# Remodelling an antibody interface with BolA

The target was the bacterial DNA-binding transcriptional regulator BolA: MSGLAELIAERLATLEPVYVELDDDSAAHAGHPGAAGGAGHFSVTIVSHCFSGAPRLARHRAVLDRVADLIPHPVHALAIRAYTPDEYFPAHERTAR

The starting binder was an antibody Fv: VH: QVQLQESGPGLVKPSETLSLTCTVSGFSINKHFLHWVRQAPGKGLEWLGVITLIGEPYYNTPFTSRLTISVDTSKNQFSLKLSSVTAADTAVYYCARLTFTPRIHWGQGTLVTVSS VL: EIVLTQSPDFQSVTPKEKVTITCRASQSIDDSLHWYQQKPDQSPKLLIKHASTLQSGIPSRFSGSGSGTDFTLTINSLEAEDAATYYCQQHEEFPFTFGQGTKLEIK

In silico complex, binder last:
């Protein structure tokens, strides 16, 4: 895991996720508008109980708040998918309750 | 260098338990989500389950009563046990990191044949 | 669970031609779709991630497009080495599911 990806994962750990997908898309976005030399494009899928009862905008704000000091540098873009366990693991979420 | 390597018996008798181990090098399994996927001969890919960072497994619905996925972080290994096997469980079994931190990576797969 | 239906199941193709494979999801999955290539006796190899992002090390003749329910993998000038089975996979939710596969053979 790159140093920046590891830092992002550490920040998101404060949301107590049960599952995370974090992808460094920076090389694939090199040369696009807003991608200065391929820096800082990330995608995250995060599953946490902390999103229960929260609308999508509030979930995105919670994620962004954890990395706000990193945007727009070194994190230029962050695509966020935020779920509760019920939403992401519909059949098996409750085996660990 | 990342490697995932499946190991276990290639032949299992019906009604017995299929047991496989995935040995991981190049990353720590306590920081990643590890999946099991299988492929019956001549057929498509079937996701079996995943184990979370806190050791909680999530199984595909048809397997909830027969499948156990577990982790041993001290050995950097994770394991699959599938009980009460039949010929329908004959497949190549893959362990995989299916998340992008940093890359998706598949093991080479190991064929398990269920036969008397 | 989310069902992925690929088309066609099989296609016999001539080198240097353009090949298009489709994948349709039973519900919207935004761009949470990957494309894999699998050759006989090998593990799947990631080609395209997040519907349209080319994986590092994959030839530029491969491209992906689509979002929501309809996705396309394109090979713009087929090479002999591209004979393989191709799978789409969704990662929007568990259980992760795969399309049934599309086998490409060279004429």
């Amino acid at each position: 895991m790159s140093g920046l990806a590891e830092l992002i994962a550490e920040r998101l750990a404060t949301l107590e996720p049960v599952y995370v997908e974090l992808d460094d898309d920076s090389a694939a976005h090199a040369g696009h508008p807003g991608a200065a030399g391929g820096a800082g494009h990330f995608s995250v899928t995060i599953v946490s109980h902390c999103f229960s009862g929260a609308p999508r905008l509030a979930r995105h704000r919670a994620v962004l708040d954890r990395v706000a000091d990193l945007i727009p540098h070194p994190v230029h873009a962050l695509a966020i998918r935020a779920y509760t366990p019920d939403e992401y693991f519909p059949a098996h979420e409750r085996t660990a309750r | 260098q990342v490697q995932l390597q499946e190991s276990g018996p290639g032949l299992v008798k019906p009604s017995e338990t299929l047991s496989l181990t995935c040995t991981v090098s190049g990353f720590s399994i306590n920081k990643h989500f590890l999946h099991w996927v299988r492929q019956a001969p001549g057929k498509g890919l079937e996701w079996l389950g995943v184990i979370t960072l806190i050791g909680e497994p999530y199984y595909n619905t048809p397997f909830t009563s027969r499948l156990t996925i577990s982790v041993d972080t001290s050995k950097n290994q994770f394991s699959l046990k599938l009980s009460s096997v039949t010929a329908a469980d004959t497949a190549v079994y893959y362990c995989a990191r299916l998340t992008f931190t940093p890359r998706i990576h598949w093991g080479q797969g190991t064929l398990v044949t269920v036969s008397s | 669970e989310i069902v992925l239906t690929q088309s066609p199941d099989f296609q016999s193709v001539t080198p240097k031609e353009k090949v298009t494979i489709t994948c349709r999801a039973s519900q919207s999955i935004d761009d949470s779709l990957h494309w894999y290539q699998q050759k006989p006796d090998q593990s799947p190899k990631l080609l395209i991630k997040h519907a349209s992002t080319l994986q590092s090390g994959i030839p530029s003749r491969f491209s992906g497009s689509g979002s929501g329910t309809d996705f396309t993998l394109t090979i713009n000038s087929l090479e002999a080495e591209d004979a393989a089975t191709y799978y789409c996979q969704q990662h929007e939710e568990f259980p992760f599911t795969f399309g049934q596969g599309t086998k490409l053979e060279i004429k």

The site centred on BolA's strand from Val18 to Asp24, hydrophobic at one end and acidic toward the other. It also took in Arg81, Tyr83 and the aromatic pair Tyr88 and Phe89.

Binder residues are labelled heavy-chain or light-chain and numbered sequentially along each chain. Every structure and effect on binding here came from computational prediction, not laboratory measurement. Each design was compared with the baseline, the best design up to that point.

## Light-chain His50 to tyrosine

The first design had tyrosine in place of light-chain His50, which hydrogen-bonded to BolA Asp23. The change was predicted to be detrimental to binding. No reliable pose emerged, so a poor fit for the larger ring was only a guess.

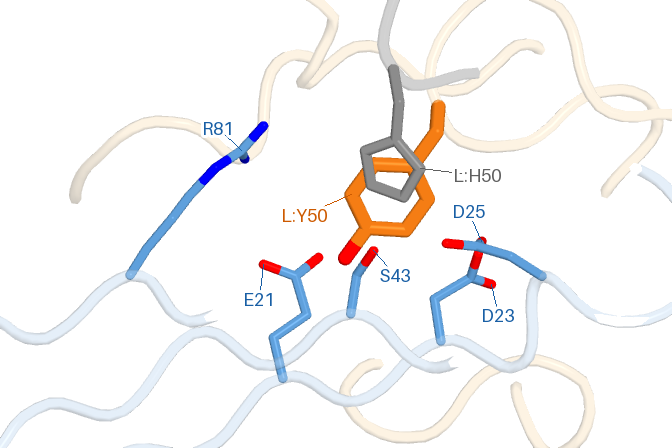
Tyrosine (orange) in place of light-chain His50 (gray), with BolA residues including Asp23 and Arg81 in blue. Here and below, any dashes link polar atoms that lie close in one sampled model; the text follows the consensus of the predictions, so the two can differ.

## Heavy-chain Phe100 to valine; light-chain Asp31 to tyrosine, Glu92 to leucine

Valine went in place of heavy-chain Phe100, which lay against BolA Leu22, and tyrosine and leucine in place of light-chain Asp31 and Glu92, both salt-bridged to BolA Arg81. Predicted affinity was neither gained nor lost, and the baseline stood.

The pose shifted and both bridges disappeared. New backbone hydrogen bonds, from the valine to BolA Glu21 and the leucine to BolA Tyr88, may have compensated.

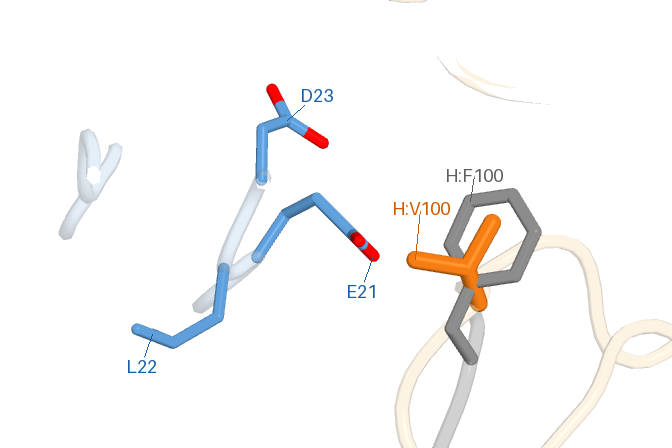
Valine in place of heavy-chain Phe100 by BolA Glu21 to Asp23, with the old binder laid onto the new pose.

## Heavy-chain Thr99 to isoleucine

Isoleucine went in place of heavy-chain Thr99, which touched BolA Tyr19 and Glu21. Modelled affinity was compromised, and the binder could not be placed with confidence. Greasy bulk may have been unwelcome beside the glutamate.

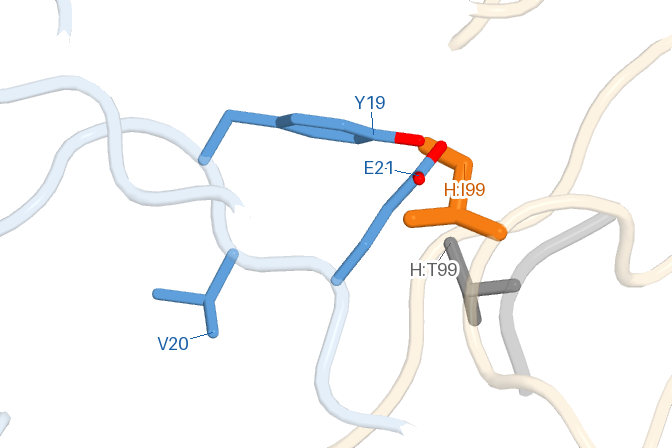
Isoleucine in place of heavy-chain Thr99, overlaid on the earlier pose by BolA Tyr19 to Glu21.

## Light-chain Glu93 to aspartate

This design put aspartate in place of light-chain Glu93, which only grazed BolA Tyr88. The change was predicted to harm binding and gave no dependable pose. So faint a contact did not explain the loss.

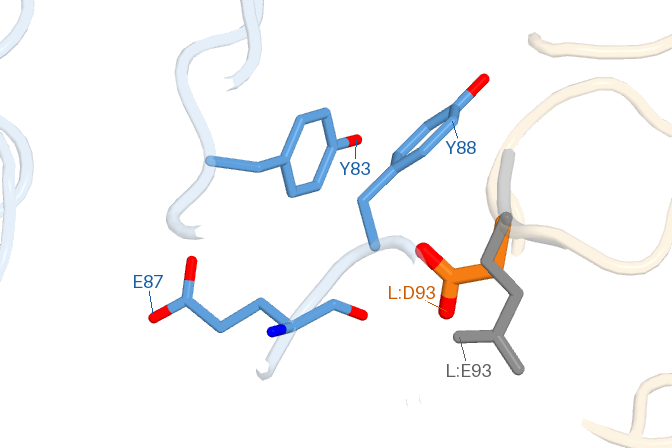
Aspartate in place of light-chain Glu93, overlaid on the earlier pose by BolA Tyr83, Glu87 and Tyr88.

## Heavy-chain Glu56 to phenylalanine

Phenylalanine went in place of heavy-chain Glu56, which had no lasting contact with BolA. Computed affinity was lost and the pose became uncertain, for reasons the contacts did not reveal.

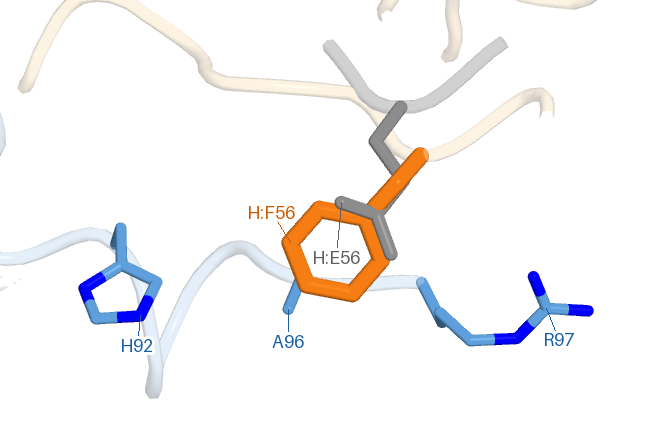
Phenylalanine in place of heavy-chain Glu56, with BolA His92, Ala96 and Arg97.

## Light-chain Asp31 to isoleucine, His50 to aspartate, Glu92 to tyrosine

Isoleucine and tyrosine went in place of light-chain Asp31 and Glu92, the partners of BolA Arg81, and aspartate in place of light-chain His50, the partner of BolA Asp23. Together they compromised predicted affinity, leaving no trustworthy pose. Removing salt bridges while setting acid beside acid was a plausible cause.

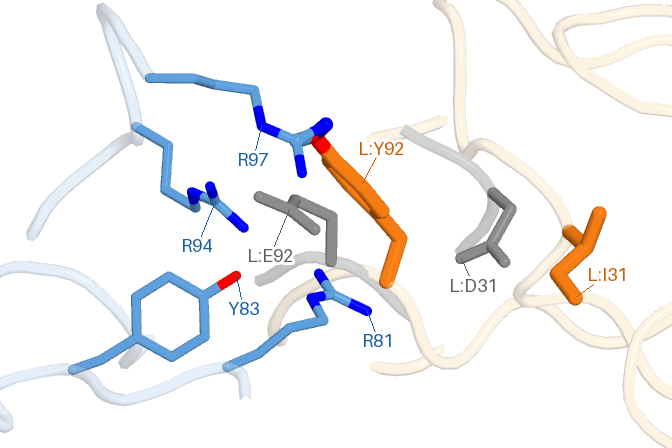
Tyrosine and isoleucine in place of light-chain Glu92 and Asp31, with BolA Arg81 and Tyr83.

## Heavy-chain Tyr59 to serine, Phe100 to lysine; light-chain Glu93 to methionine

Serine and lysine went in place of heavy-chain Tyr59 and Phe100, and methionine in place of light-chain Glu93. Only the phenylalanine had made firm contact, with BolA Leu22. The combination was predicted to be detrimental, and without a credible pose the blame could not be assigned.

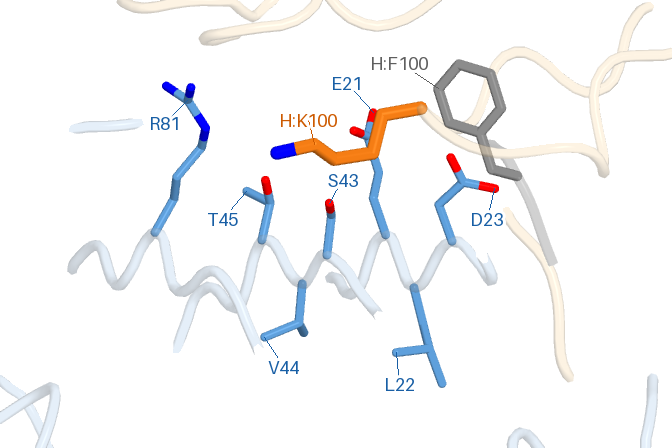
Lysine in place of heavy-chain Phe100, overlaid on the earlier pose by BolA Glu21 to Asp23.

## Heavy-chain Phe33 to tyrosine; light-chain Phe94 to glycine

Tyrosine went in place of heavy-chain Phe33, which covered BolA Val18 to Val20, and glycine in place of light-chain Phe94, which met BolA Tyr19, Tyr88 and Phe89. Predicted affinity was gained, and this became the baseline.

The tyrosine kept the packing and hydrogen-bonded to the backbone of BolA Val20. The glycine made a backbone-to-backbone hydrogen bond with BolA Tyr88, against which light-chain Phe96 now rested. Losing a ring may have let the loop approach, though neither change was tested alone.

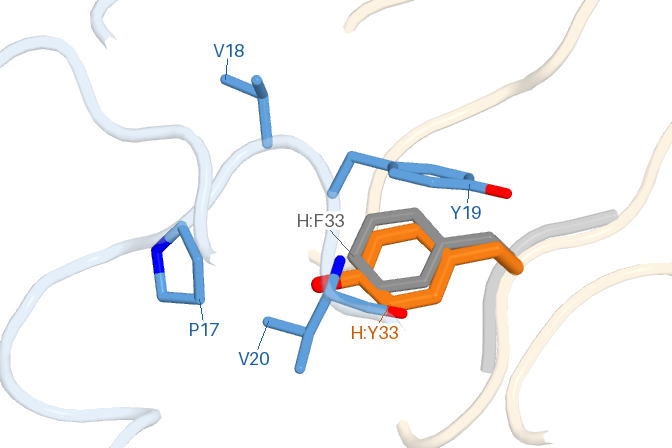
Tyrosine in place of heavy-chain Phe33 by BolA Pro17 to Val20, with the old binder laid onto the new pose.

## Heavy-chain His35 to leucine; light-chain Gly94 to serine

Leucine went in place of heavy-chain His35, which touched BolA Tyr19, and serine in place of light-chain Gly94, bonded to BolA Tyr88. Modelled affinity was conserved, and neither change was kept.

The serine retained the backbone bond and reached BolA Phe89, while the leucine made no stable contact. Heavy-chain Tyr33 let go of BolA Val18 and Val20 as heavy-chain Leu53 engaged BolA Val18 and Tyr19, apparently an even trade.

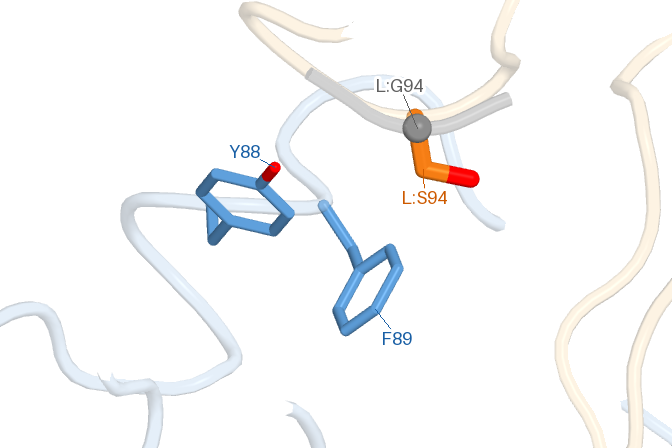
Serine in place of light-chain Gly94, with BolA Tyr88 and Phe89.

## Heavy-chain Thr99 to phenylalanine

Next came phenylalanine in place of heavy-chain Thr99, then resting on BolA Tyr19. It was predicted to weaken binding. The ring lay against BolA Glu21 instead, suggesting, as isoleucine had, that hydrophobic bulk suited this spot poorly.

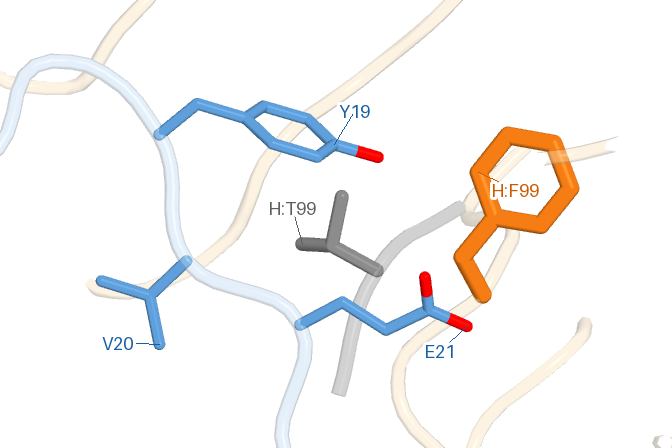
Phenylalanine in place of heavy-chain Thr99, with BolA Tyr19 to Glu21.

## Light-chain His91 to lysine

Lysine went in place of light-chain His91, which hydrogen-bonded to BolA Glu21 and, through its backbone, to BolA Tyr88. As a result, computed affinity was gained, and the change was carried forward. The lysine kept the backbone bond and formed a salt bridge with the glutamate, which probably preferred a full positive charge to a largely neutral histidine.

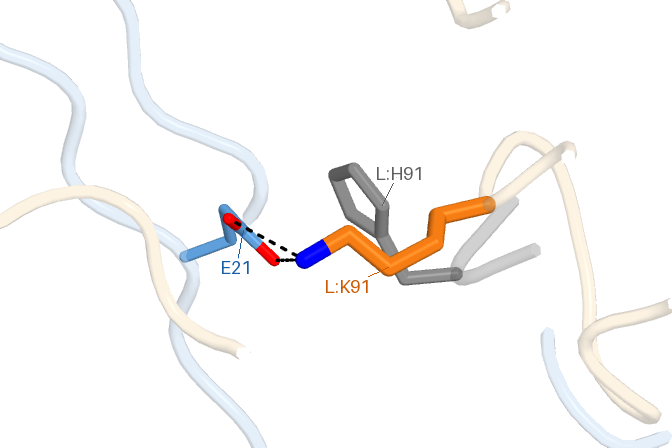
Lysine in place of light-chain His91, with BolA Glu21.

## Heavy-chain Ile29 to leucine, Phe100 to valine

Leucine went in place of heavy-chain Ile29, which had no persistent target contact, and valine in place of heavy-chain Phe100, now against BolA Asp23. Predicted affinity was compromised. The valine only brushed that aspartate, and light-chain Lys49 lost its bond to the BolA Asp24 backbone, perhaps loosening this end of the interface.

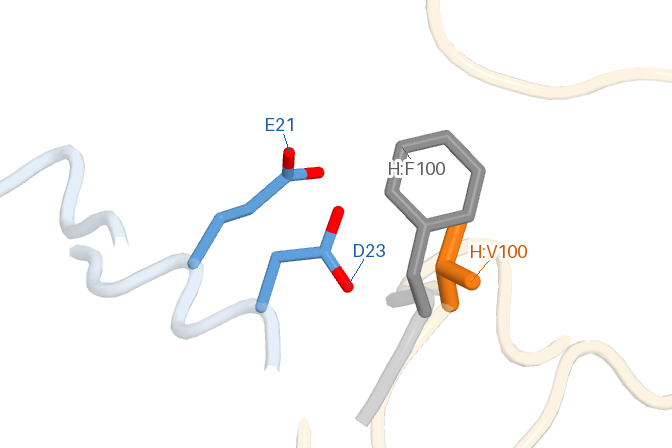
Valine in place of heavy-chain Phe100, with BolA Glu21 and Asp23.

## Heavy-chain Thr52 to leucine, Phe100 to valine; light-chain Glu93 to threonine

Leucine went in place of heavy-chain Thr52, which grazed BolA Val18, and valine in place of heavy-chain Phe100, against BolA Asp23. Threonine went in place of light-chain Glu93, which skimmed BolA Glu87, Tyr88 and Pro90. The set was predicted to be beneficial and became the baseline.

The leucine nestled against BolA Val18, Tyr19 and Phe89, and the threonine hydrogen-bonded to the backbone of BolA Glu87 and Tyr88. Light-chain Lys49 gained a salt bridge to BolA Glu21. The valine made little contact, so its companions seemed the likelier contributors.

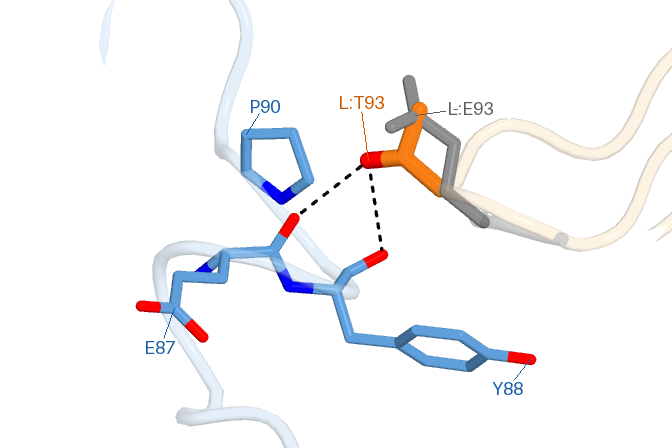
Threonine in place of light-chain Glu93, with BolA Glu87, Tyr88 and Pro90.

## Heavy-chain Tyr58 to alanine

Alanine went in place of heavy-chain Tyr58, which lay on BolA Phe89 and Pro90 and hydrogen-bonded to the proline's backbone. Modelled affinity was lost. Alanine still reached the phenylalanine but not the proline, and new contacts elsewhere apparently could not make up the difference.

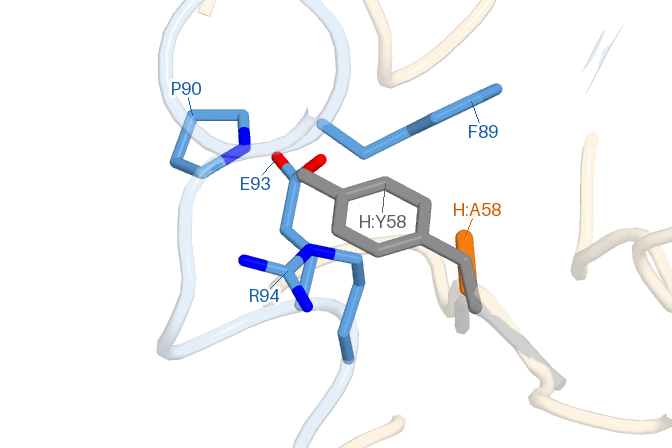
Alanine in place of heavy-chain Tyr58, with BolA Phe89 and Pro90.

## Heavy-chain Tyr58 to phenylalanine, Leu98 to glutamate, Thr99 to glutamine

Phenylalanine, glutamate and glutamine went in place of heavy-chain Tyr58, Leu98 and Thr99. The tyrosine had held BolA Phe89 and Pro90, the leucine nothing steadily, and the threonine BolA Glu21. Expected affinity was compromised.

In a shifted pose, the new ring met BolA Phe89 and His92, the glutamate grazed BolA Tyr19, and the glutamine found no regular partner. The missing hydroxyl, or extra negative charge near an acidic strand, could have been responsible.

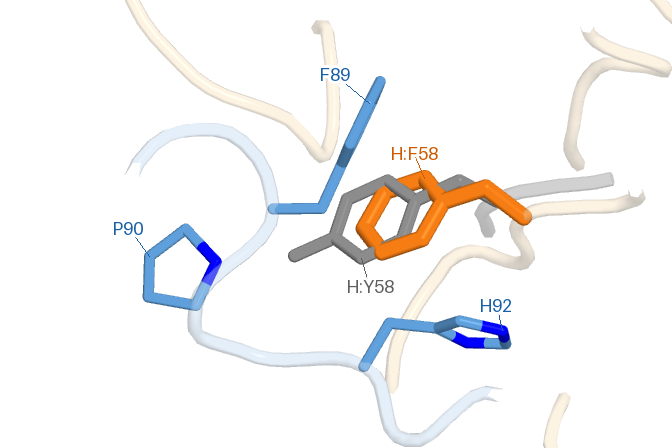
Phenylalanine in place of heavy-chain Tyr58, with BolA Phe89, Pro90 and His92.

## Heavy-chain Leu53 to arginine, Val100 to asparagine

Arginine went in place of heavy-chain Leu53, which touched BolA Val18, and asparagine in place of heavy-chain Val100, which scarcely reached BolA Leu22 and Asp23. The pair was predicted to benefit binding and was kept.

The arginine added a backbone-to-backbone bond with BolA Val18. The asparagine hydrogen-bonded with BolA Asp23 and the Asp24 backbone, while heavy-chain Thr99 gained bonds to BolA Leu22 and Asp23. A polar loop probably suited this stretch of strand, although the arginine may have contributed too.

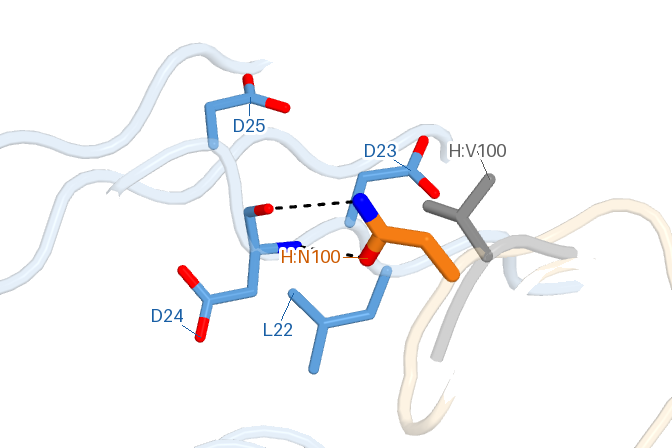
Asparagine in place of heavy-chain Val100, with BolA Leu22 to Asp25.

## Heavy-chain Tyr33 to phenylalanine; light-chain Gly94 to tryptophan

Phenylalanine went in place of heavy-chain Tyr33, over BolA Val18 to Val20, and tryptophan in place of light-chain Gly94, bonded to BolA Tyr88. Predicted affinity fell sharply.

Both positions kept their contacts, and the tryptophan added BolA Phe89. However, heavy-chain Tyr58 lost BolA Pro90, and heavy-chain Thr99 lost BolA Glu21. The bulky indole may have disturbed its surroundings, but its effect was not isolated.

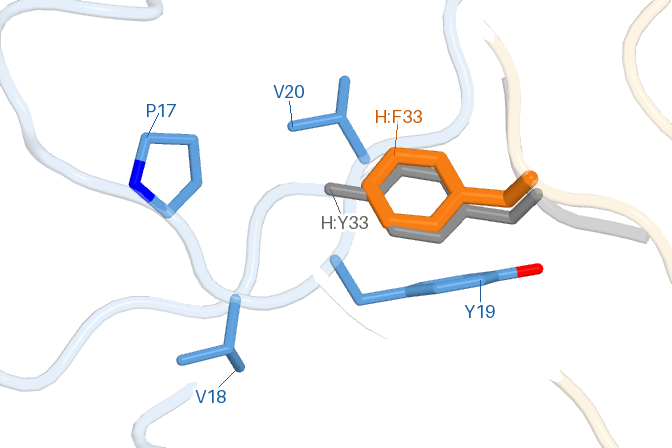
Phenylalanine in place of heavy-chain Tyr33, with BolA Pro17 to Val20.

## What BolA wanted from a binder

The best design was the one that introduced heavy-chain Arg53 and Asn100, with a confidently modelled interface and far better predicted binding than the start: VH: QVQLQESGPGLVKPSETLSLTCTVSGFSINKHYLHWVRQAPGKGLEWLGVILRIGEPYYNTPFTSRLTISVDTSKNQFSLKLSSVTAADTAVYYCARLTNTPRIHWGQGTLVTVSS VL: EIVLTQSPDFQSVTPKEKVTITCRASQSIDDSLHWYQQKPDQSPKLLIKHASTLQSGIPSRFSGSGSGTDFTLTINSLEAEDAATYYCQQKETGPFTFGQGTKLEIK

It carried heavy-chain Tyr33, Leu52, Arg53 and Asn100, with light-chain Lys91, Thr93 and Gly94.

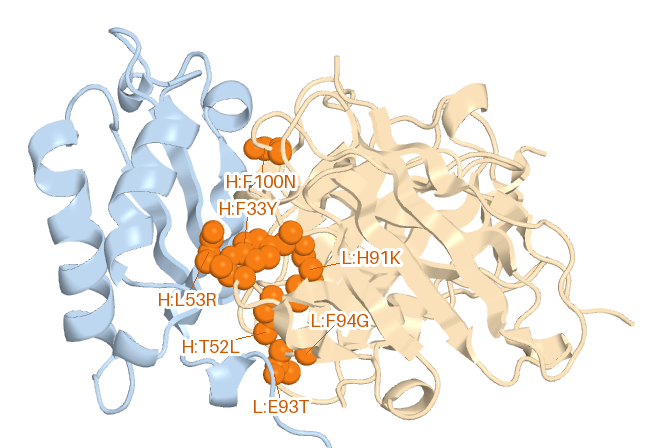
The final complex, with BolA pale blue, the binder pale orange and side chains differing from the start as orange spheres.

The predictions favored aromatic and aliphatic side chains over BolA Val18, Tyr19, Phe89 and Pro90, supplied by heavy-chain Tyr33, Leu52 and Tyr58. Along BolA Glu21 to Asp24, they favored positive charge from light-chain Lys49 and Lys91 and small polar residues at heavy-chain positions 99 to 101. Compact residues at light-chain positions 93 and 94 suited the backbone around BolA Tyr88, while light-chain Asp31 paired with BolA Arg81. Only the light-chain Lys91 gain was traced to a single change.

They disfavored hydrophobic bulk at heavy-chain position 99, trimming heavy-chain Tyr58, replacing light-chain His50 and, probably, a large ring at light-chain position 94.